The target was an acyltransferase from Prevotellaceae.

Target sequence: MKNDTARLIIGFNGTIGQSNCQSILSISETGKLIISGLTTLAKGSRLIIDNGNVELGCNFFCNGDCFIRCTSSIKVGDNNMWGWNIMLNTSDGHYTFDSGAERPLEGTIVIGKHVWLTSNIIVAKNTEVASECVVAQGTLVTGKFSEEHCLIGGVPAKIIKRGYSWKA

Starting nanobody (VHH), numbered sequentially along the chain: EVQLVESGGGLVQPGGSLRLSCTTSTSSFSLYNMGWYRQAPGKQRELVASISTRGITYYADSMKGRFTISRDNARNTVFLEMNNLTTEDTAVYYCNADRVTPRGGIEDYWGQGTQVTVSS

Structure prediction before any mutation:
């Protein structure tokens, strides 16, 4: 169920131990933020859209110090619960080369419905996390995880458990 | 600490059936995602079946149609019904309980295992 009244709350509340850094909401002329309902990014969070779209589903919650920087596309489904210190970045920032060939600088991020990103998680470009998944503390997510109901963890990430559920 | 106790293993002829049980020591059983794994000699431990806190099940491909996982939260017990057993099913079967804590860490508990031997 989508909320008829969209509401963005950024920079308030949070958890004990988060930084004292100011929260940032920065949307360029070529950027767009699309929200579908109550959307909360707690104290210390930074949402920066240099280009492209950030789409957040209904009942989005991030519990502080989250860093979301978009140069292309970030899509997040309904009922996402993110803990603290979650980093999403769609760009490498600088070009790199593989066997003399220039690698793409930018990529997209897609996160499904009812996903729990716990804490201290980095979500790299060109990443997918399917609906109903849990990403364990300290994970570096670098690829596509299309199977629902999984526990994902590790550096780099892999499926740790299948047939998995969570609730707040 | 959560303790898991498996039972129901034993010797069975090919084509036979067994029901494994795993009872937990915790009153918080309903918060755990449960699973059955097995390990044959010289092989890595592999998932057999799992069942989430909300009843979502998953089966390894070779077990589909033959094995059924279920849970009884009132008795703090998870079950594995194994039918049409073959010698390839001979292994130690382990019960697993797993959850992500509110802090984001993983609680992962294993039983001692129960031997299943399918012998002609």
């Amino acid at each position: 169920m989508k909320n008829d009244t969209a509401r963005l709350i950024i920079g308030f509340n949070g958890t004990i131990g988060q930084s004292n850094c100011q929260s940032i909401l920065s949307i360029s002329e070529t950027g767009k933020l699309i929200i579908s309902g109550l959307t909360t990014l707690a104290k210390g969070s930074r949402l920066i859209i240099d280009n492209g779209n950030v789409e957040l589903g209904c009942n989005f919650f991030c519990n502080g110090d989250c860093f979301i920087r978009c140069t292309s596309s970030i899509k997040v489904g309904d009922n996402n619960m993110w803990g603290w210190n979650i980093m999403l970045n769609t760009s490498d920032g600088h070009y790199t080369f593989d066997s003399g060939a220039e690698r793409p600088l930018e990529g997209t991020i897609v996160i499904g419905k009812h996903v729990w990103l716990t804490s201290n998680i980095i979500v790299a470009k060109n990443t997918e996390v399917a609906s109903e998944c849990v990403v364990a503390q300290g994970t570096l997510v670098t690829g596509k995880f299309s199977e629902e109901h999984c526990l994902i963890g590790g550096v780099p990430a892999k499926i740790i458990k299948r047939g998995y559920s969570w609730k707040a | 600490e959560v303790q898991l106790v498996e039972s129901g293993g034993g010797l069975v002829q090919p084509g036979g059936s067994l029901r494994l049980s795993c009872t937990t020591s915790t009153s918080s059983f309903s918060l755990y995602n449960m699973g059955w794994y097995r390990q044959a000699p010289g092989k890595q431990r592999e998932l057999v079946a799992s069942i989430s806190t909300r009843g979502i099940t998953y089966y390894a491909d070779s077990m589909k149609g033959r094995f059924t996982i279920s849970r009884d939260n009132a008795r703090n017990t998870v079950f594995l019904e194994m039918n049409n057993l073959t010698t390839e099913d001979t292994a130690v079967y382990y019960c697993n309980a797993d959850r992500v804590t509110p802090r984001g860490g993983i609680e992962d508990y294993w039983g001692q295992g129960t031997q299943v031997t399918v012998s002609s």

All structures and binding effects described here were computed rather than measured, and would need experimental confirmation.

For T53→S in the binder's CDR2, the predicted binding verdict was much worse than for the starting design. T53 had only grazed target S165, yet the variant could not be placed reliably on the target. So slight a contact did not explain the cost of removing a methyl group, and the starting design remained the incumbent.

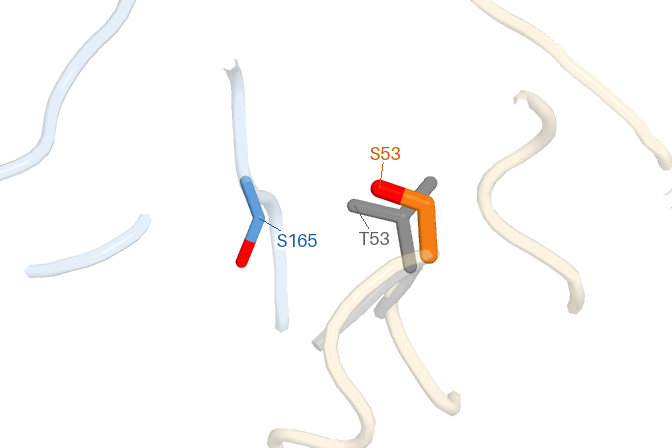
Binder T53→S beside target S165, with the old side chain in gray, the new one in orange and the target residue in blue. Dashes in these pictures mark polar contacts in a single prediction; the text goes by what most predictions agree on, which may be fewer bonds.

The CDR2 variant I56→Q was predicted to bind far more loosely than the incumbent. I56 had rested against target H149, whereas glutamine gave no dependable model of the complex. A flexible, polar amide probably made a poor substitute for a branched hydrocarbon against the histidine ring.

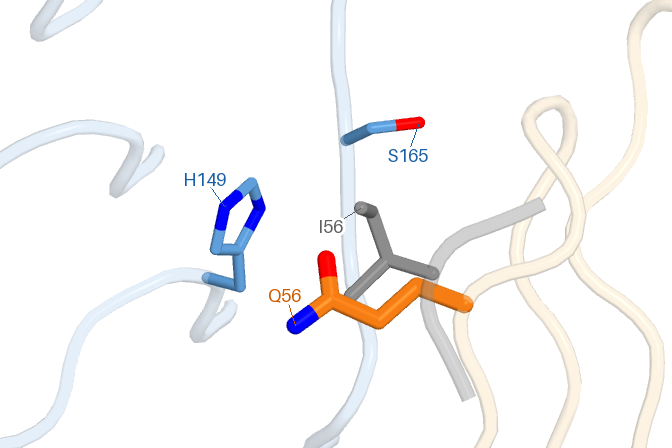
Binder I56→Q with target H149 and S165.

For T53→S combined with R103→S in CDR3, the computed call was better, and both changes were kept. Binder residue 53 still grazed target S165, while residue 103 went from brushing target S119 and Q137 to brushing only Q137. Because T53→S alone had fared badly, the gain appeared to come from R103→S, perhaps by removing a long, charged side chain that contributed little contact.

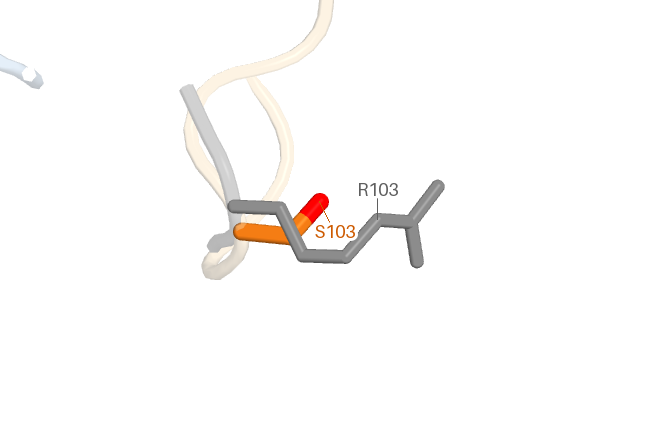
Binder R103→S, with no target residue near enough to be drawn.

With N33→S in CDR1 and V100→I in CDR3, predicted binding worsened sharply. Binder N33 had packed against target Y164 and hydrogen-bonded to the S165 backbone. Binder V100 had nestled among target W116, V134 and Y164, with its backbone hydrogen-bonded to Y164. The variant had no convincing bound arrangement, and either the shorter serine or the bulkier isoleucine could have been responsible.

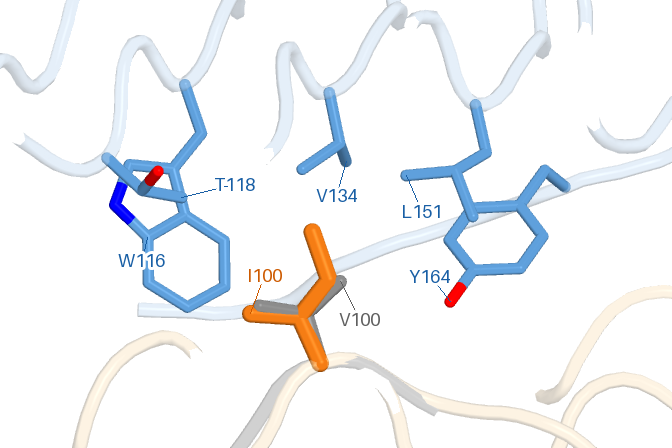
Binder V100→I, overlaid on the earlier design's pose, with target W116, T118, V134, L151 and Y164.

The variant carrying D98→V and T101→F in CDR3 was expected to bind much more weakly than the incumbent. Binder D98 had lain against target K161 and Y164 and hydrogen-bonded to the latter, while binder T101 had only skimmed target W116. The variant's placement was uncertain. Losing a carboxylate beside a lysine was a plausible cause, but could not be separated from adding the phenyl ring.

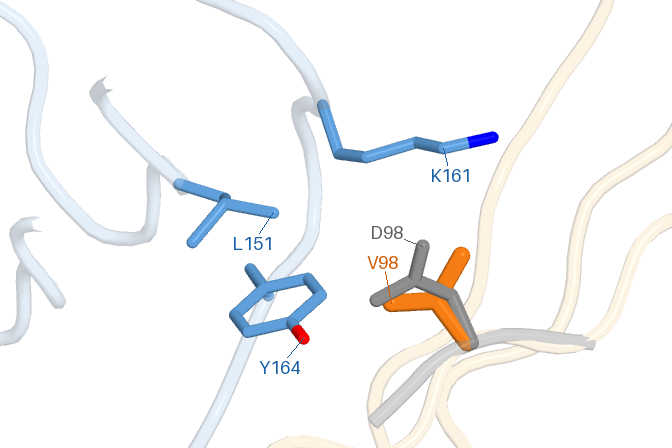
Binder D98→V, overlaid on the earlier design's pose, with target L151, K161 and Y164.

The computed call on P102→R in CDR3 was far better, and the change was carried forward. Arginine, like proline, made only marginal contact with target W116, but the backbone of binder G105 gained a hydrogen bond to target Q137. Since proline restricts backbone geometry, its replacement may have let the loop settle more favorably against the target.

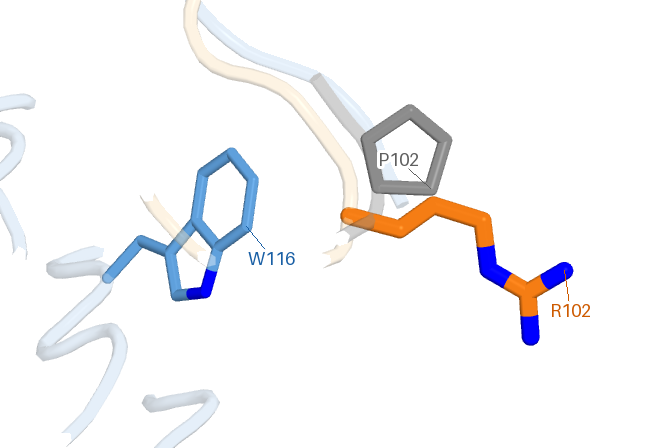
Binder P102→R with target W116.

The predicted verdict on G104→Y in CDR3 was a large loss of binding. G104 had formed a backbone-to-backbone hydrogen bond with target Q137, and with tyrosine no reliable complex emerged. Glycine allows close approach and unusual backbone angles, either of which this part of the loop may have required.

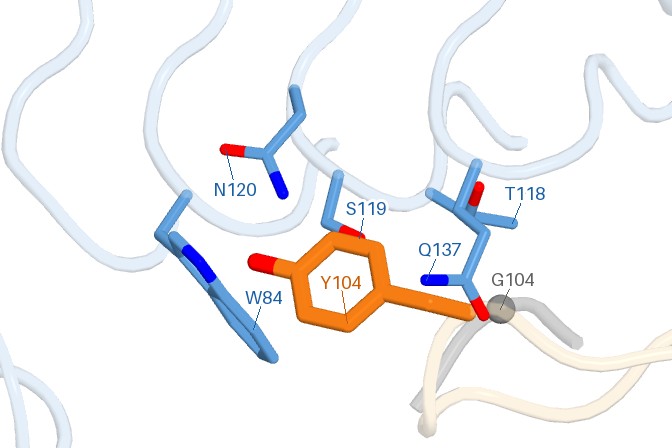
Binder G104→Y, overlaid on the earlier design's pose, with target W84, T118, S119, N120 and Q137.

The CDR2 variant Y58→E was modelled as a far looser binder than the incumbent. Y58 had packed against target R162, and glutamate left the binding position unresolved. Although a carboxylate can pair with arginine, opposite charge apparently could not replace the broad surface of an aromatic ring here.

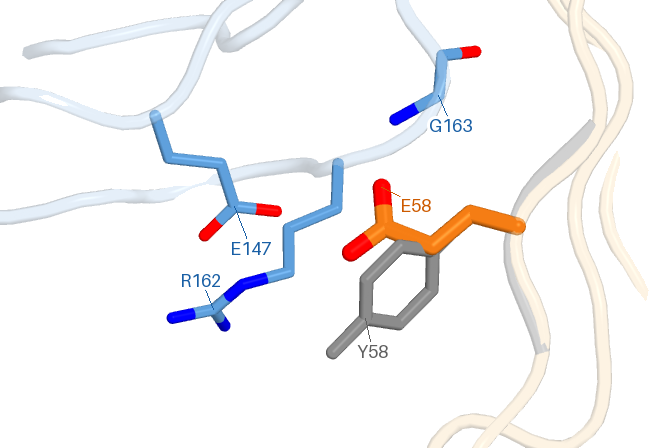
Binder Y58→E, overlaid on the earlier design's pose, with target E147, R162 and G163.

For S52→D in CDR2, the prediction was much worse. S52 had shared a backbone hydrogen bond with target G163, packed against Y164 and S165, and hydrogen-bonded to S165. The aspartate variant could not be positioned with confidence, suggesting that this closely fitted site had little tolerance for a larger, charged group.

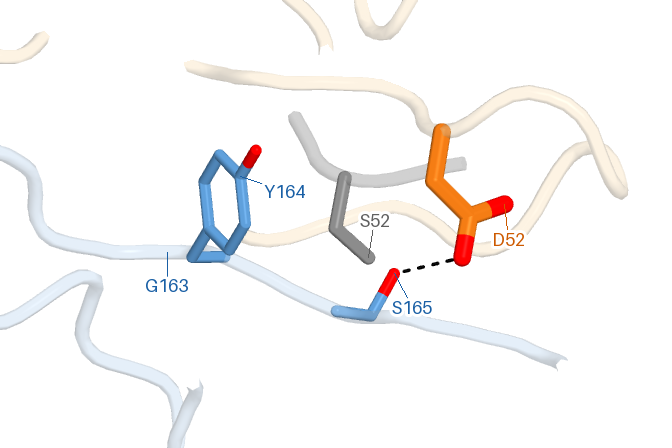
Binder S52→D with target G163, Y164 and S165.

With G104→F in the binder, predicted binding deteriorated greatly. Where glycine had bonded to the backbone of target Q137, phenylalanine yielded no trustworthy complex. The matching result with tyrosine pointed to aromatic bulk or lost glycine flexibility as the problem, rather than the tyrosine hydroxyl.

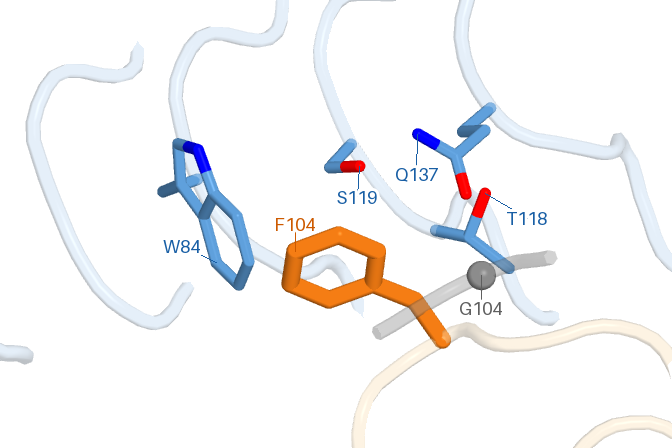
Binder G104→F, overlaid on the earlier design's pose, with target W84, T118, S119 and Q137.

The variant with N33→S alone was predicted to bind much less tightly than the incumbent. It lacked a well-defined bound position, probably because serine was too short to reproduce asparagine's packing against target Y164 and its hydrogen bond to the S165 backbone. This change could thus have accounted for the earlier loss alongside V100→I, leaving the effect of that isoleucine unknown.

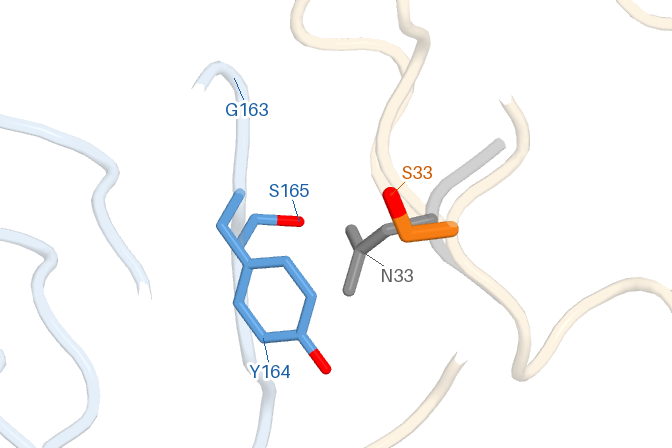
Binder N33→S with target G163, Y164 and S165.

For R102→N in the binder, the computed call was worse. Both residues merely brushed target W116, so the direct contacts did not explain the difference. Arginine had now outperformed both proline and asparagine, suggesting that its length or charge mattered in addition to any backbone freedom.

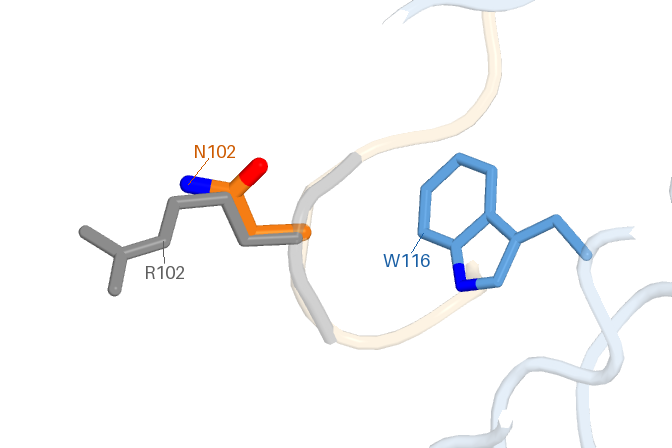
Binder R102→N with target W116.

The predicted binding verdict on N96→L with I106→Y, both in CDR3, was much worse. Binder N96 had hydrogen-bonded to target K161, which leucine scarcely reached. Binder I106 had packed against target A136 and L151; tyrosine kept the L151 contact, gave up A136 and hydrogen-bonded to K161. Elsewhere, hydrogen bonds were lost from binder D98 to target Y164, and from the backbones of binder S103 and G104 to target S119 and Q137, respectively. The pair seemed to have displaced the loop, though neither change could be blamed individually.

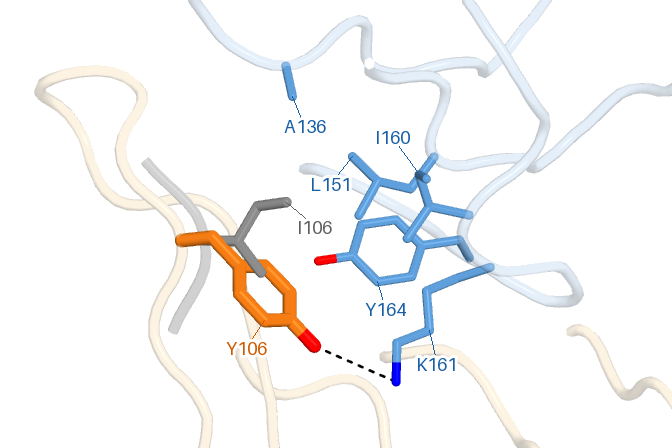
Binder I106→Y with target A136, L151, I160, K161 and Y164.

The variant combining S52→Q and D98→W was expected to bind far more loosely than the incumbent. Binder S52 had fitted against target G163 to S165, while binder D98 had packed against target K161 and Y164, forming a salt bridge with the first and a hydrogen bond with the second. No credible placement was found for the variant. Both changes enlarged small polar residues, and either might have crowded the interface.

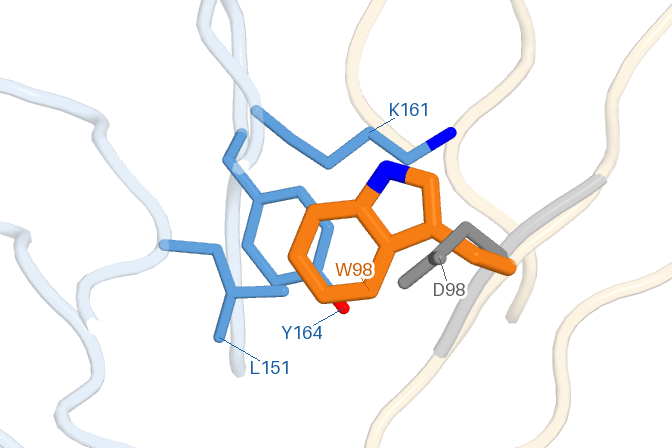
Binder D98→W, overlaid on the earlier design's pose, with target L151, K161 and Y164.

The computed call on D108→N in CDR3 was worse. Aspartate's salt bridge with target K161 gave way to a glancing contact, and the backbone of binder G105 lost its hydrogen bond to target Q137. As asparagine is similar in size but neutral, the negative charge was probably what mattered.

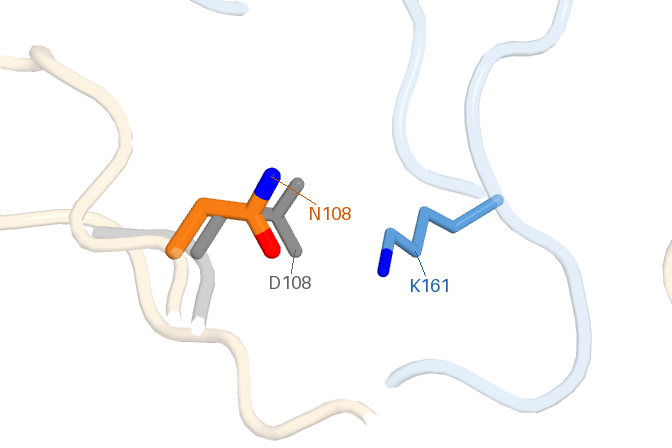
Binder D108→N with target K161.

With R54→E in CDR2, predicted binding improved, and the variant became the incumbent. Both residues packed against target S165, but arginine's salt bridge with target E132 was lost, so the contacts did not account for the gain. Glutamate may have better suited the nearby positive charge of target K167, although no salt bridge between them was seen.

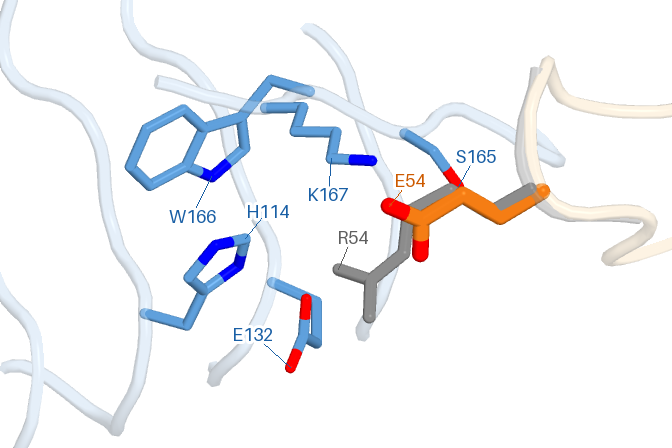
Binder R54→E with target H114, E132, S165, W166 and K167.

The Y58→F variant was predicted to bind on a par with the incumbent, and was not adopted. Phenylalanine lay against target R162 as tyrosine had. Together with the large loss for glutamate, this suggested that the ring supplied the useful contact and the hydroxyl was dispensable.

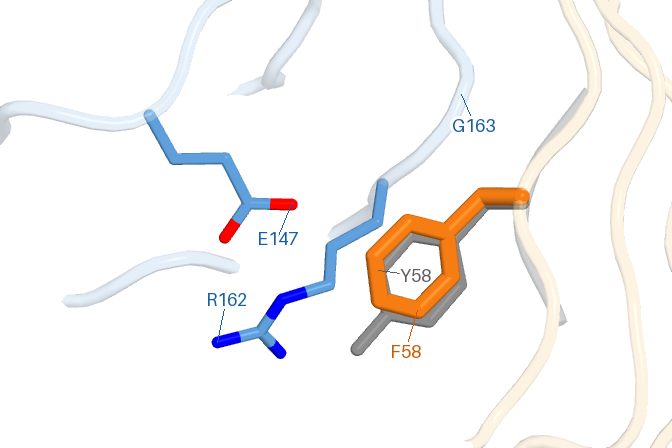
Binder Y58→F with target E147, R162 and G163.

For T101→S with G105→Y in CDR3, the computed call was no appreciable difference, and the incumbent stood. Binder residue 101 still only skimmed target W116, while residue 105 exchanged its backbone hydrogen bond to target Q137 for a light touch. That bond therefore seemed inessential, unless the new side chains compensated for its loss.

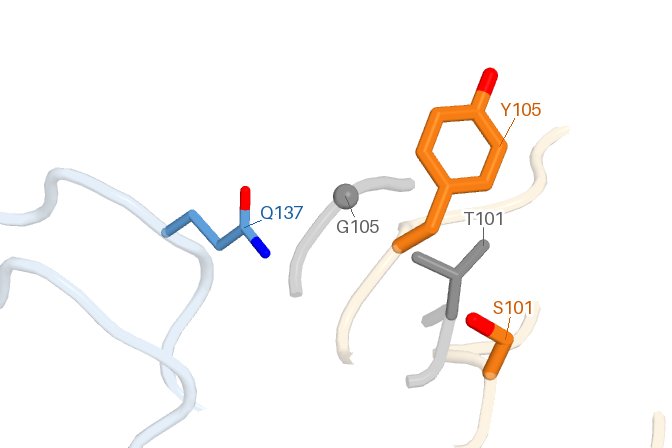
Binder G105→Y and T101→S with target Q137.

The best design overall carried T53→S, R54→E, P102→R and R103→S. It was predicted to be a far better binder than the starting nanobody, and its interface was modelled with confidence.

Final sequence: EVQLVESGGGLVQPGGSLRLSCTTSTSSFSLYNMGWYRQAPGKQRELVASISSEGITYYADSMKGRFTISRDNARNTVFLEMNNLTTEDTAVYYCNADRVTRSGGIEDYWGQGTQVTVSS

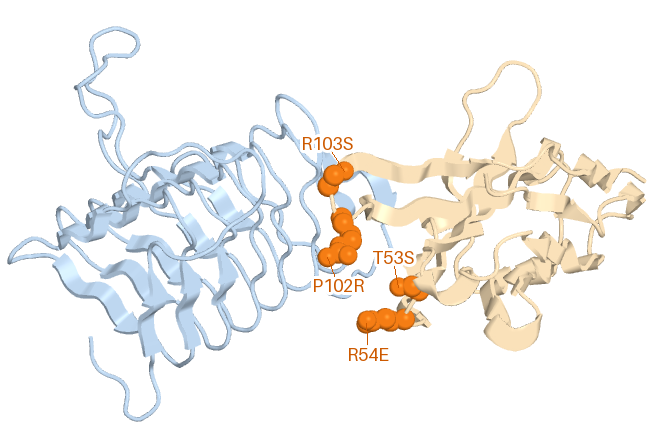
The whole final complex, with the target in pale blue, the binder in pale orange and the side chains that differ from the start as orange spheres.

Overall, the predictions favored a binder that met the target's K161 to S165 stretch with closely fitted polar groups. Target K161 was held by salt bridges from binder D98 and D108 and hydrogen bonds from binder Y37 and N96, with the clearest evidence for a negative charge at 108. Binder N33, S50 and S52 hydrogen-bonded to the backbone of this stretch, and asparagine at 33 and the small serine at 52 were strongly preferred to the alternatives tried. Nonpolar packing came from isoleucine at binder position 56 against target H149, an aromatic ring at binder position 58 against target R162, binder V100 against target W116, V134 and Y164, and binder I106 against target A136 and L151.

In CDR3, the predictions favored arginine at 102, serine at 103 and glycine at 104, the latter two presenting their backbones to target S119 and Q137. In CDR2, they favored glutamate over arginine at 54, while serine at 53 was accepted only alongside R103→S. They disfavored aromatic bulk at binder position 104, a larger or charged residue at 52, a shorter one at 33, a polar amide at 56, loss of the ring at 58 and removal of negative charge around target K161. The predicted gains came from the margins of the interface, with its closely fitted residues left intact.